# Designing a minibinder for a cyanobacterial MpsC domain protein

The target is a Na+-translocating membrane potential-generating system MpsC domain-containing protein from Cyanophyceae.

Target sequence: MQDPVPANNNTGQSLERQVLEKALGLPSASFASAEHSSSIEAQTRPIIDELLRTTSAAIMQLYEERLGKPPRLVSCNLISDRLVVWIEDSITPVEKFLFSEGNQEAQRLCSTVDRLMYQRLAALVERHLKVSVITMTADTCYENGCTGLIAKLSMLSST

Starting binder: MSEKFEELLLEIMKALNKAIEEGVDIDALFELFAKLAKEELPPEEAKEFEKIIKKFRKKFEENQ

Predicted structure:
Amino acid sequence: MQDPVPANNNTGQSLERQVLEKALGLPSASFASAEHSSSIEAQTRPIIDELLRTTSAAIMQLYEERLGKPPRLVSCNLISDRLVVWIEDSITPVEKFLFSEGNQEAQRLCSTVDRLMYQRLAALVERHLKVSVITMTADTCYENGCTGLIAKLSMLSST
Amino acid sequence: MSEKFEELLLEIMKALNKAIEEGVDIDALFELFAKLAKEELPPEEAKEFEKIIKKFRKKFEENQ
């Protein structure tokens, strides 16, 4: 007799699977009975990759909408319960100008803008992947014009 | 820093990035944001935002 996944036992279920279930509107139990988890992951991996690709596109749009210029490239990778985001050419012309002056106050303004964008990145991830961002580490390298972000995710509390 | 201050900061950054590419009248842009800051923000935040605008304006004039 196969039981559905017990309510208080999270054995064998990954964040990737939970994100997929939420995005597709599938009941959690639909994956719990599969003895062939590797076969299910092979069937769902292209869907997860597409979701990550659309998340990358949404991040590009966020930079265009909020700062007026999209980055050159955004890539997202989901590793276990962590989303890794890499953004190339994330630094806008005004930020490059402010940073190159070497003025501490101008650099502080750049850091403030970066922090505001990190907050919006976290909110975007939560809405797009239907998850909660538990912790987030982000940094921007002005010499290379890149931004890296690692976010630990969990499923949203269901109602 | 209030949410309205943060939104105005991002909006002026966006406007400046667009102005660099398109050659929009930067003085009119700074005057608009100074007015918005006075209307949208508490007085102490509006003063802080105006200091930011003055720094942007000075830097843009020095690097023409």

All structures here are computed, so read every effect on binding as a prediction, not a measurement.

## 1. What happens with glutamine in place of binder Met13 and lysine in place of Val24?

Prediction: Computed binding goes down, and the starting binder remains the parent sequence. Met13, in helix 1, rests against target Val94 and Val113, while loop residue Val24 has no stable contact. The variant cannot be placed reliably on the target. A polar amide may suit those valines poorly, but either replacement could be responsible.

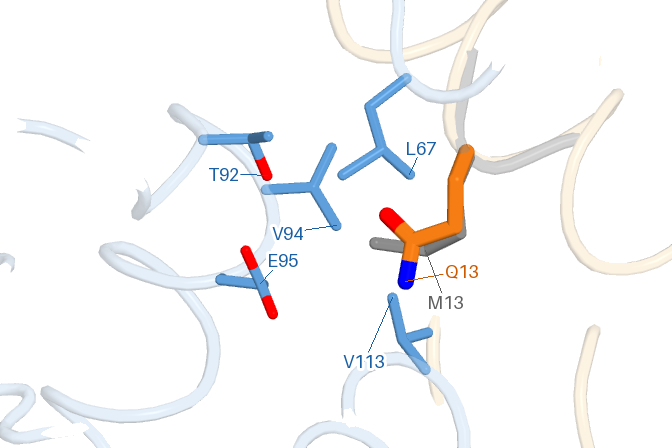
Glutamine in place of Met13 near target Val94 and Val113, with the old side chain gray, the new one orange and target residues blue. These views use one predicted model apiece and draw its polar contacts as dashes; only those that persist from model to model count as bonds in the text.

## 2. How does the binder fare with methionine in place of both Glu21 and Lys59?

Prediction: Predicted affinity rises sharply, giving a new parent sequence. In helix 1, Met21 reaches target Lys69, where glutamate had no lasting partner. In helix 3, Met59 gives up the salt bridge to target Glu101 but still touches it and Phe97, and adds Leu98. Extra nonpolar contact plausibly helps, though the replacements' shares are unknown.

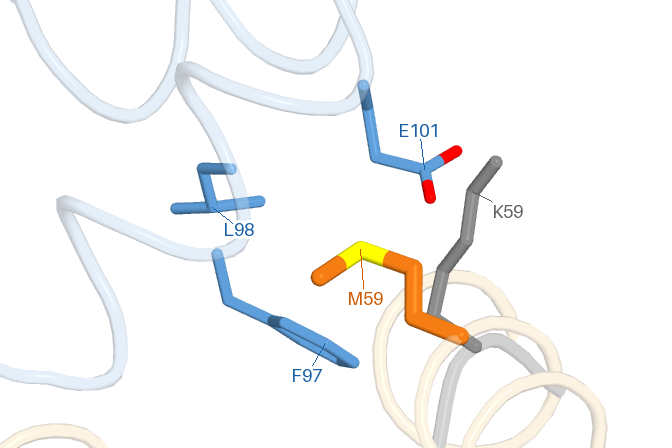
Methionine in place of Lys59, with target Phe97, Leu98 and Glu101.

## 3. What does glutamine in place of Met13 do alone?

Prediction: It is predicted to weaken binding greatly and is dropped. Gln13 keeps target Val113 but loses Val94, and small gains by binder Leu16 and Asn17 do not compensate. Burying an amide against valines probably costs hydrogen bonds to water that they cannot replace.

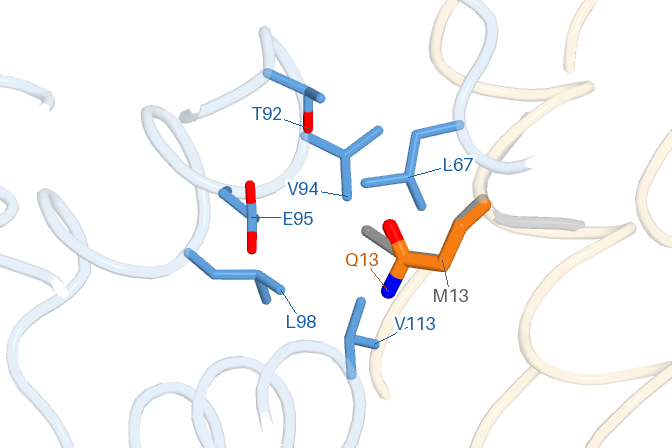
Glutamine in place of Met13, with target Val94, Leu98 and Val113.

## 4. What about isoleucine in place of Leu9, valine in place of Leu16, histidine in place of Lys18 and tryptophan in place of Phe60?

Prediction: Predicted affinity falls, so the parent sequence stays. In helix 1, Ile9 trades target Leu109 and Val113 for Leu116, Val16 settles against Val94, and His18 hydrogen-bonds to the Gly68 backbone. Trp60, in helix 3, keeps target Phe97. Binder Asn17 loses its hydrogen bonds to target Thr92 and the Val94 backbone, a possible cost that cannot be traced to one replacement.

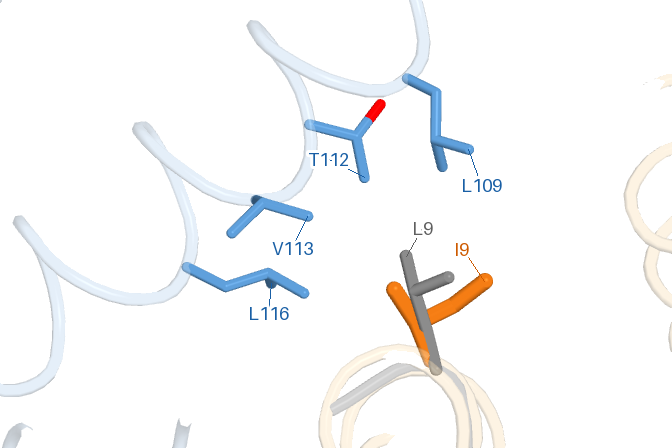
Isoleucine in place of Leu9, with target Leu109, Val113 and Leu116.

## 5. Does tyrosine in place of Phe60 matter?

Prediction: Computed binding is essentially unchanged, and Phe60 stays. Tyrosine loses steady contact with target Phe97, and binder Met59 leaves Glu101, while binder Leu16 and Asn17 gain target Val94 and Pro93. These shifts may cancel.

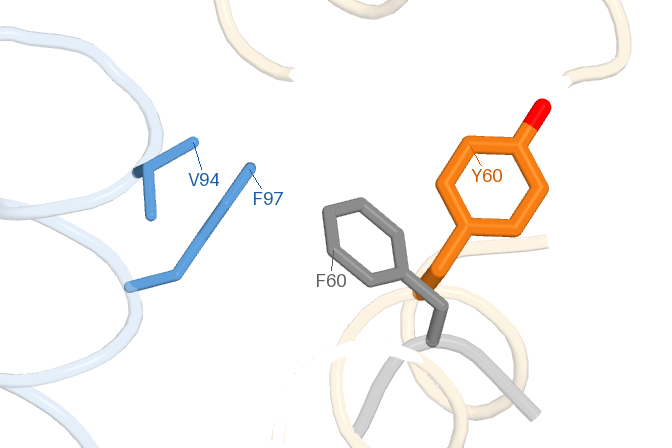
Tyrosine in place of Phe60, with target Val94 and Phe97.

## 6. What follows from valine in place of Leu10?

Prediction: Computed binding goes down steeply, so leucine stays. From helix 1, Leu10 lies against target Leu116 and Arg120, whereas valine touches Arg66 instead. Valine is also nonpolar, which suggests that reach and shape matter here.

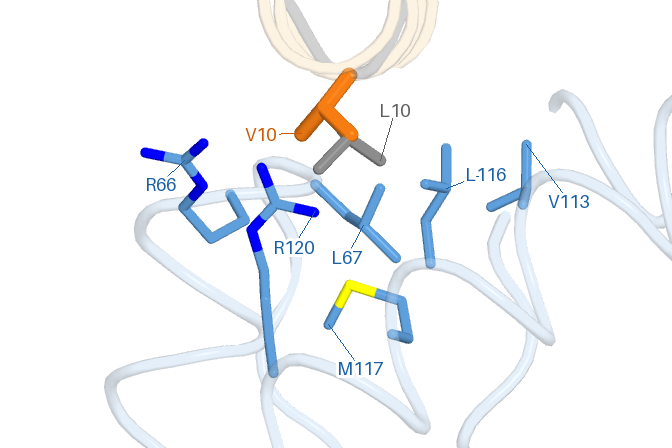
Valine in place of Leu10, with target Arg66, Leu116 and Arg120.

## 7. How about valine in place of Ile20 and glutamate in place of Met21?

Prediction: The pair is predicted to weaken binding and is discarded. In helix 1, Val20 only grazes target Pro93, which isoleucine covered, and Glu21 forms no stable contact with target Lys69 despite their opposite charges. Either loss could contribute.

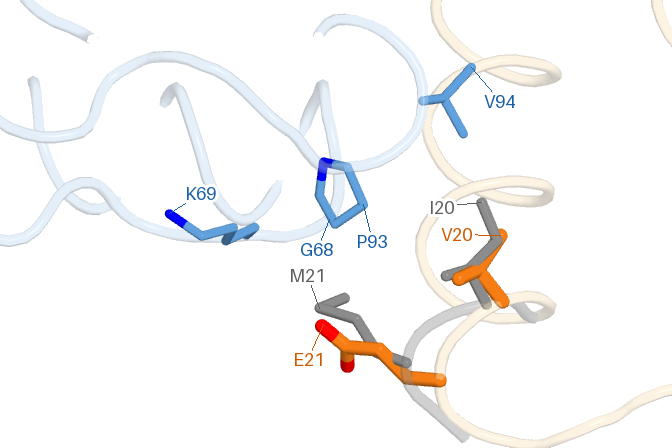
Valine in place of Ile20 and glutamate in place of Met21, with target Lys69 and Pro93.

## 8. What is the effect of methionine in place of Phe49?

Prediction: Predicted affinity rises, and Met49 joins the parent sequence. Neither side chain at this helix 3 position consistently touches the target, so the contacts offer no explanation.

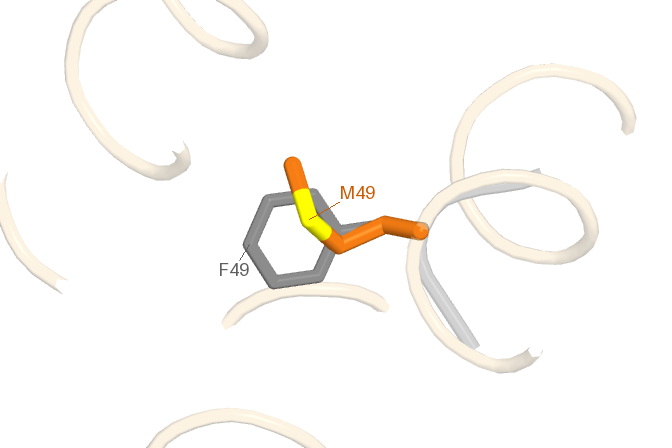
Methionine in place of Phe49, with no target residue near enough to draw.

## 9. What comes of phenylalanine in place of Lys51?

Prediction: Computed binding goes down, and Lys51 is kept. This helix 3 lysine only brushes target Glu105, while phenylalanine presses against it. A ring may gain little from an acidic neighbor alone, and the complementary charge is gone.

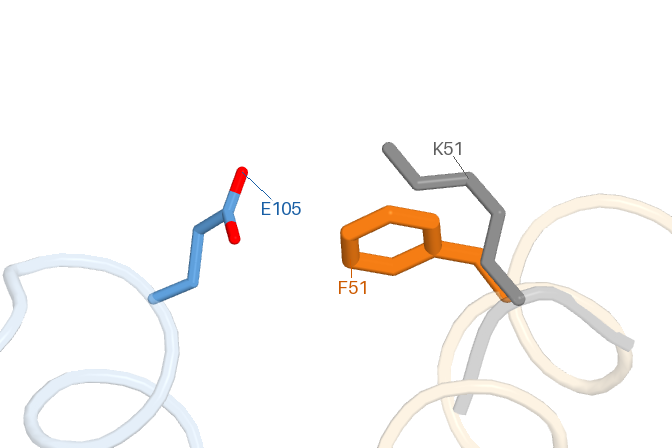
Phenylalanine in place of Lys51, beside target Glu105.

## 10. And phenylalanine in place of Lys55?

Prediction: This replacement is predicted to strengthen binding and enters the parent sequence. Also in helix 3, Lys55 forms a salt bridge with target Glu101. The ring instead spreads across target Leu98, Asn103, Glu105, Ala106 and Leu109, and binder Glu48 gains a salt bridge to target Arg108. Unlike Phe51, Phe55 finds nonpolar partners, which probably outweigh the lost charge pair.

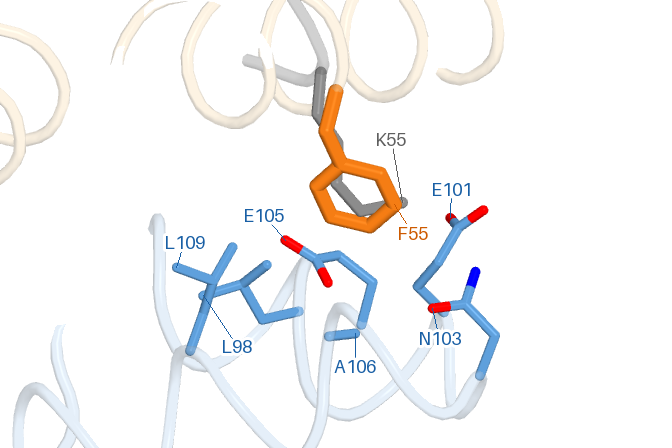
Phenylalanine in place of Lys55, with target Leu98, Glu105, Ala106 and Leu109.

## 11. What changes with arginine in place of Met59?

Prediction: Predicted affinity falls, so Met59 remains. Arginine keeps target Phe97 and forms a salt bridge with Glu101 but loses Leu98, recreating the contacts of the original lysine. The binder's Glu48 salt bridge also disappears. Nonpolar contact seems worth more than charge at position 59.

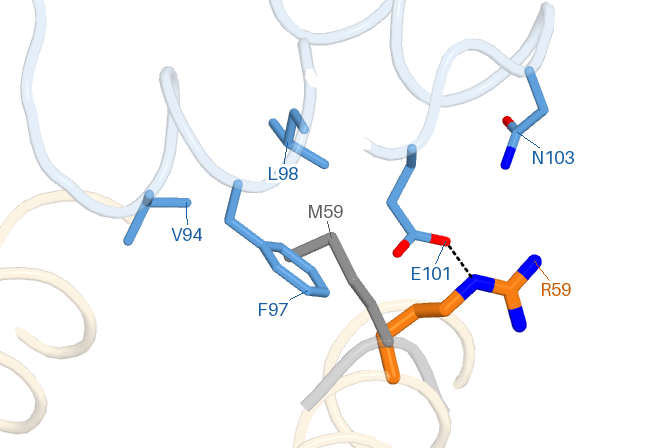
Arginine in place of Met59, with target Phe97, Leu98 and Glu101.

## 12. What about glutamine in place of Glu6, valine in place of Phe56, histidine in place of Phe60 and serine in place of Asn63?

Prediction: Computed binding goes up, and all four enter the parent sequence. Gln6, in helix 1, keeps target Leu116 and hydrogen-bonds to Arg120. In helix 3, Val56 trades target Val94, Leu98 and Leu109 for Phe97, His60 keeps Phe97 but loses Val94, and Ser63 only skims the surface. Binder Phe55 also loses target Leu109. With so much packing given up, the contacts explain the gain poorly, and no single replacement can claim it.

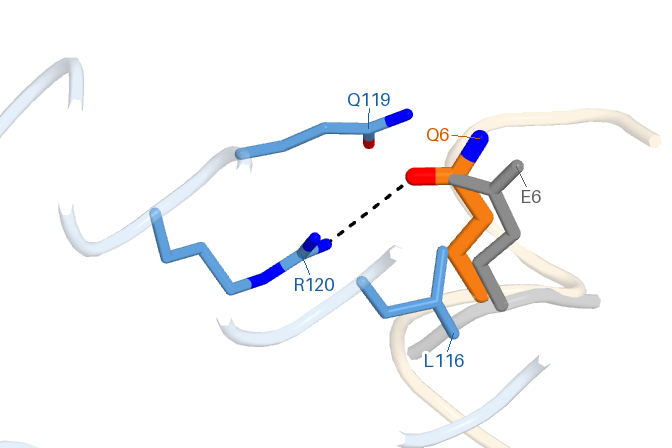
Glutamine in place of Glu6, with target Leu116, Gln119 and Arg120.

## 13. What happens with lysine in place of both Glu7 and Leu10, isoleucine in place of Met21 and tyrosine in place of Phe55?

Prediction: Predicted affinity falls sharply, and the set is dropped. No dependable complex emerges. In the parent sequence, helix 1's Glu7 forms salt bridges with target Arg66 and Arg120, and Leu10 meets Leu116, Met117 and Arg120. Lysines facing those arginines probably repel them, though the replacements at positions 21 and 55 may also matter.

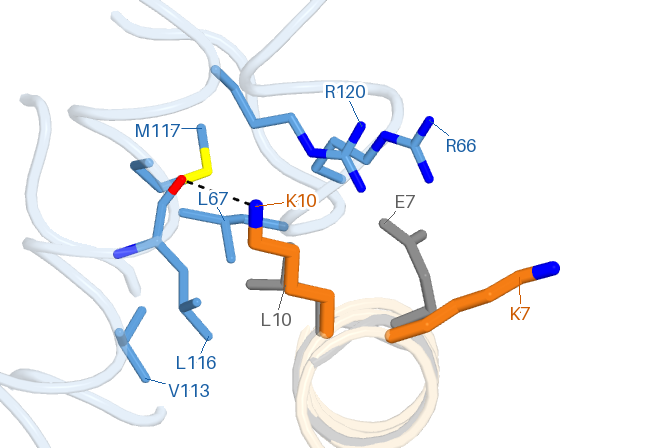
Lysine in place of both Glu7 and Leu10, with target Arg66, Leu116 and Arg120.

## 14. How does the binder fare with aspartate in place of Leu10 and glutamate in place of Met13?

Prediction: Computed binding goes down heavily, leaving the parent sequence unchanged. The model finds no trustworthy binding arrangement. Despite the target's nearby arginines, these acids would face Val94, Val113, Leu116 and Met117, where burying charge is likely costly.

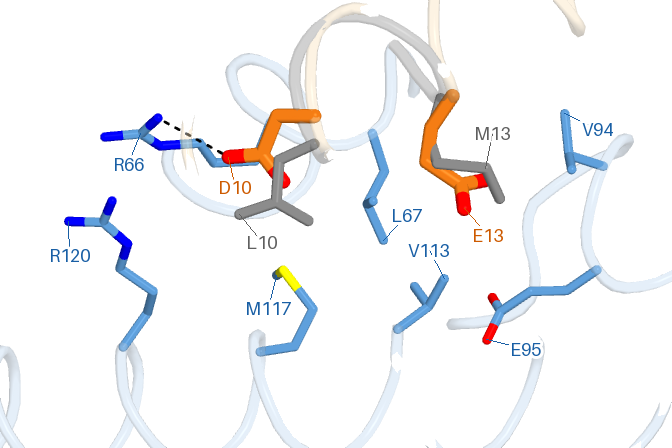
Aspartate in place of Leu10 and glutamate in place of Met13, with target Val94, Val113, Met117 and Arg120.

## 15. Does alanine in place of Glu22 make a difference?

Prediction: Predicted affinity holds about level, and Glu22 stays. Neither residue at this helix 1 position has a steady target partner, consistent with the lack of effect.

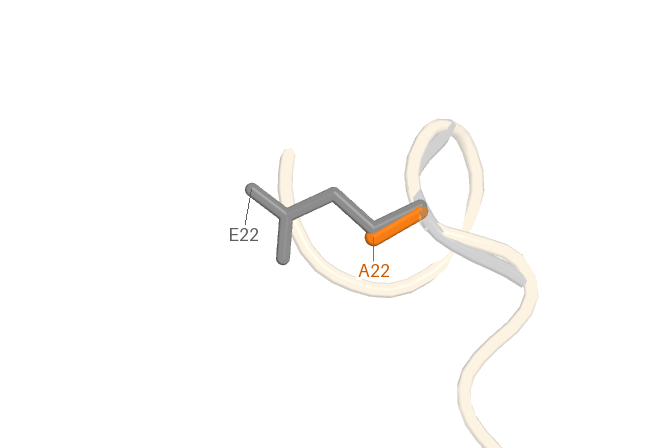
Alanine in place of Glu22, with no target residue within drawing range.

## 16. What about isoleucine in place of Lys18, histidine in place of Phe55, leucine in place of Val56 and lysine in place of Glu62?

Prediction: Together they are predicted to weaken binding greatly, and none is kept. Ile18 retains target Gly68. In helix 3, Leu56 switches from target Phe97 to Leu98, and Lys62 meets Glu101, removing a like-charge pairing. His55 only brushes target Glu105 and Ala106, and binder Gln6 loses its hydrogen bond. Looser packing at position 55 is a plausible but unisolated cause.

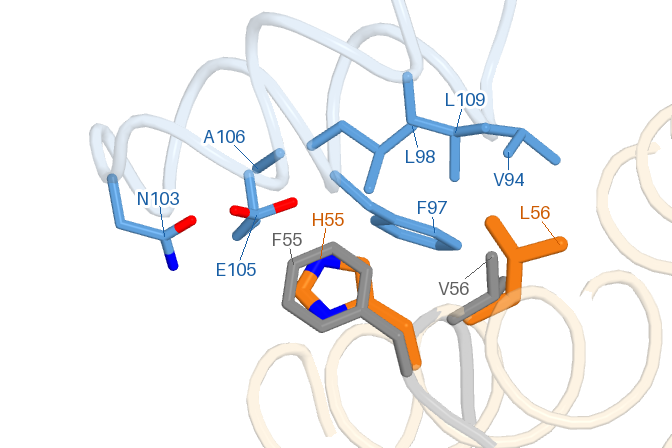
Histidine in place of Phe55 and leucine in place of Val56, with target Phe97, Leu98, Glu105 and Ala106.

## 17. What does lysine in place of Phe55 do?

Prediction: Predicted affinity falls steeply, so Phe55 stays. Lysine forms a salt bridge with target Glu105 but loses Ala106. Binder Leu16, Ile20 and Val56 also lose target Val94, Pro93 and Phe97, respectively. The ring may help seat both helices, in keeping with trial 10.

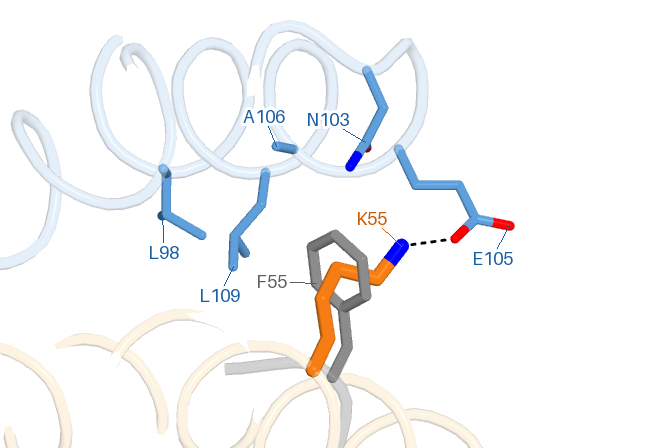
Lysine in place of Phe55, with target Glu105, Ala106 and Leu109.

## What this target wants from a binder

The best design comes from trial 12 and is predicted to bind far more strongly than the starting binder. It carries Gln6, Met21, Met49, Phe55, Val56, Met59, His60 and Ser63.

Final binder: MSEKFQELLLEIMKALNKAIMEGVDIDALFELFAKLAKEELPPEEAKEMEKIIKFVRKMHEESQ

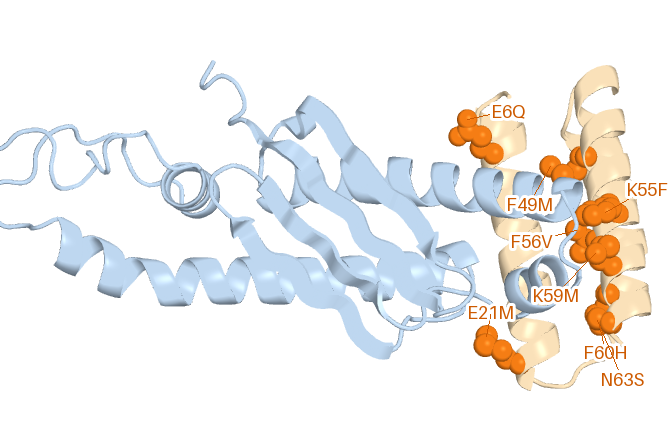
The final complex, with the target pale blue, the binder pale orange and side chains that differ from the start as orange spheres.

In binder helix 1, the predictions favor long nonpolar side chains: Leu10 against target Leu116 and Met117, and Met13 against Val94 and Val113. Around them, binder Glu7 pairs with target Arg66 and Arg120, while Lys14 and Asn17 hydrogen-bond to the target backbone. Binder Ile20 and Met21 cover target Pro93 and Lys69. None of these surrounding residues is tested alone.

In helix 3, the predictions favor phenylalanine at position 55, beside target Glu105 and Ala106, and methionine at 59, against Phe97 and Leu98. Met49 also helps, for reasons the contacts do not reveal.

They argue against shortening Leu10, making position 13 polar, putting phenylalanine at 51, or trading the nonpolar packing at 55 and 59 for salt bridges.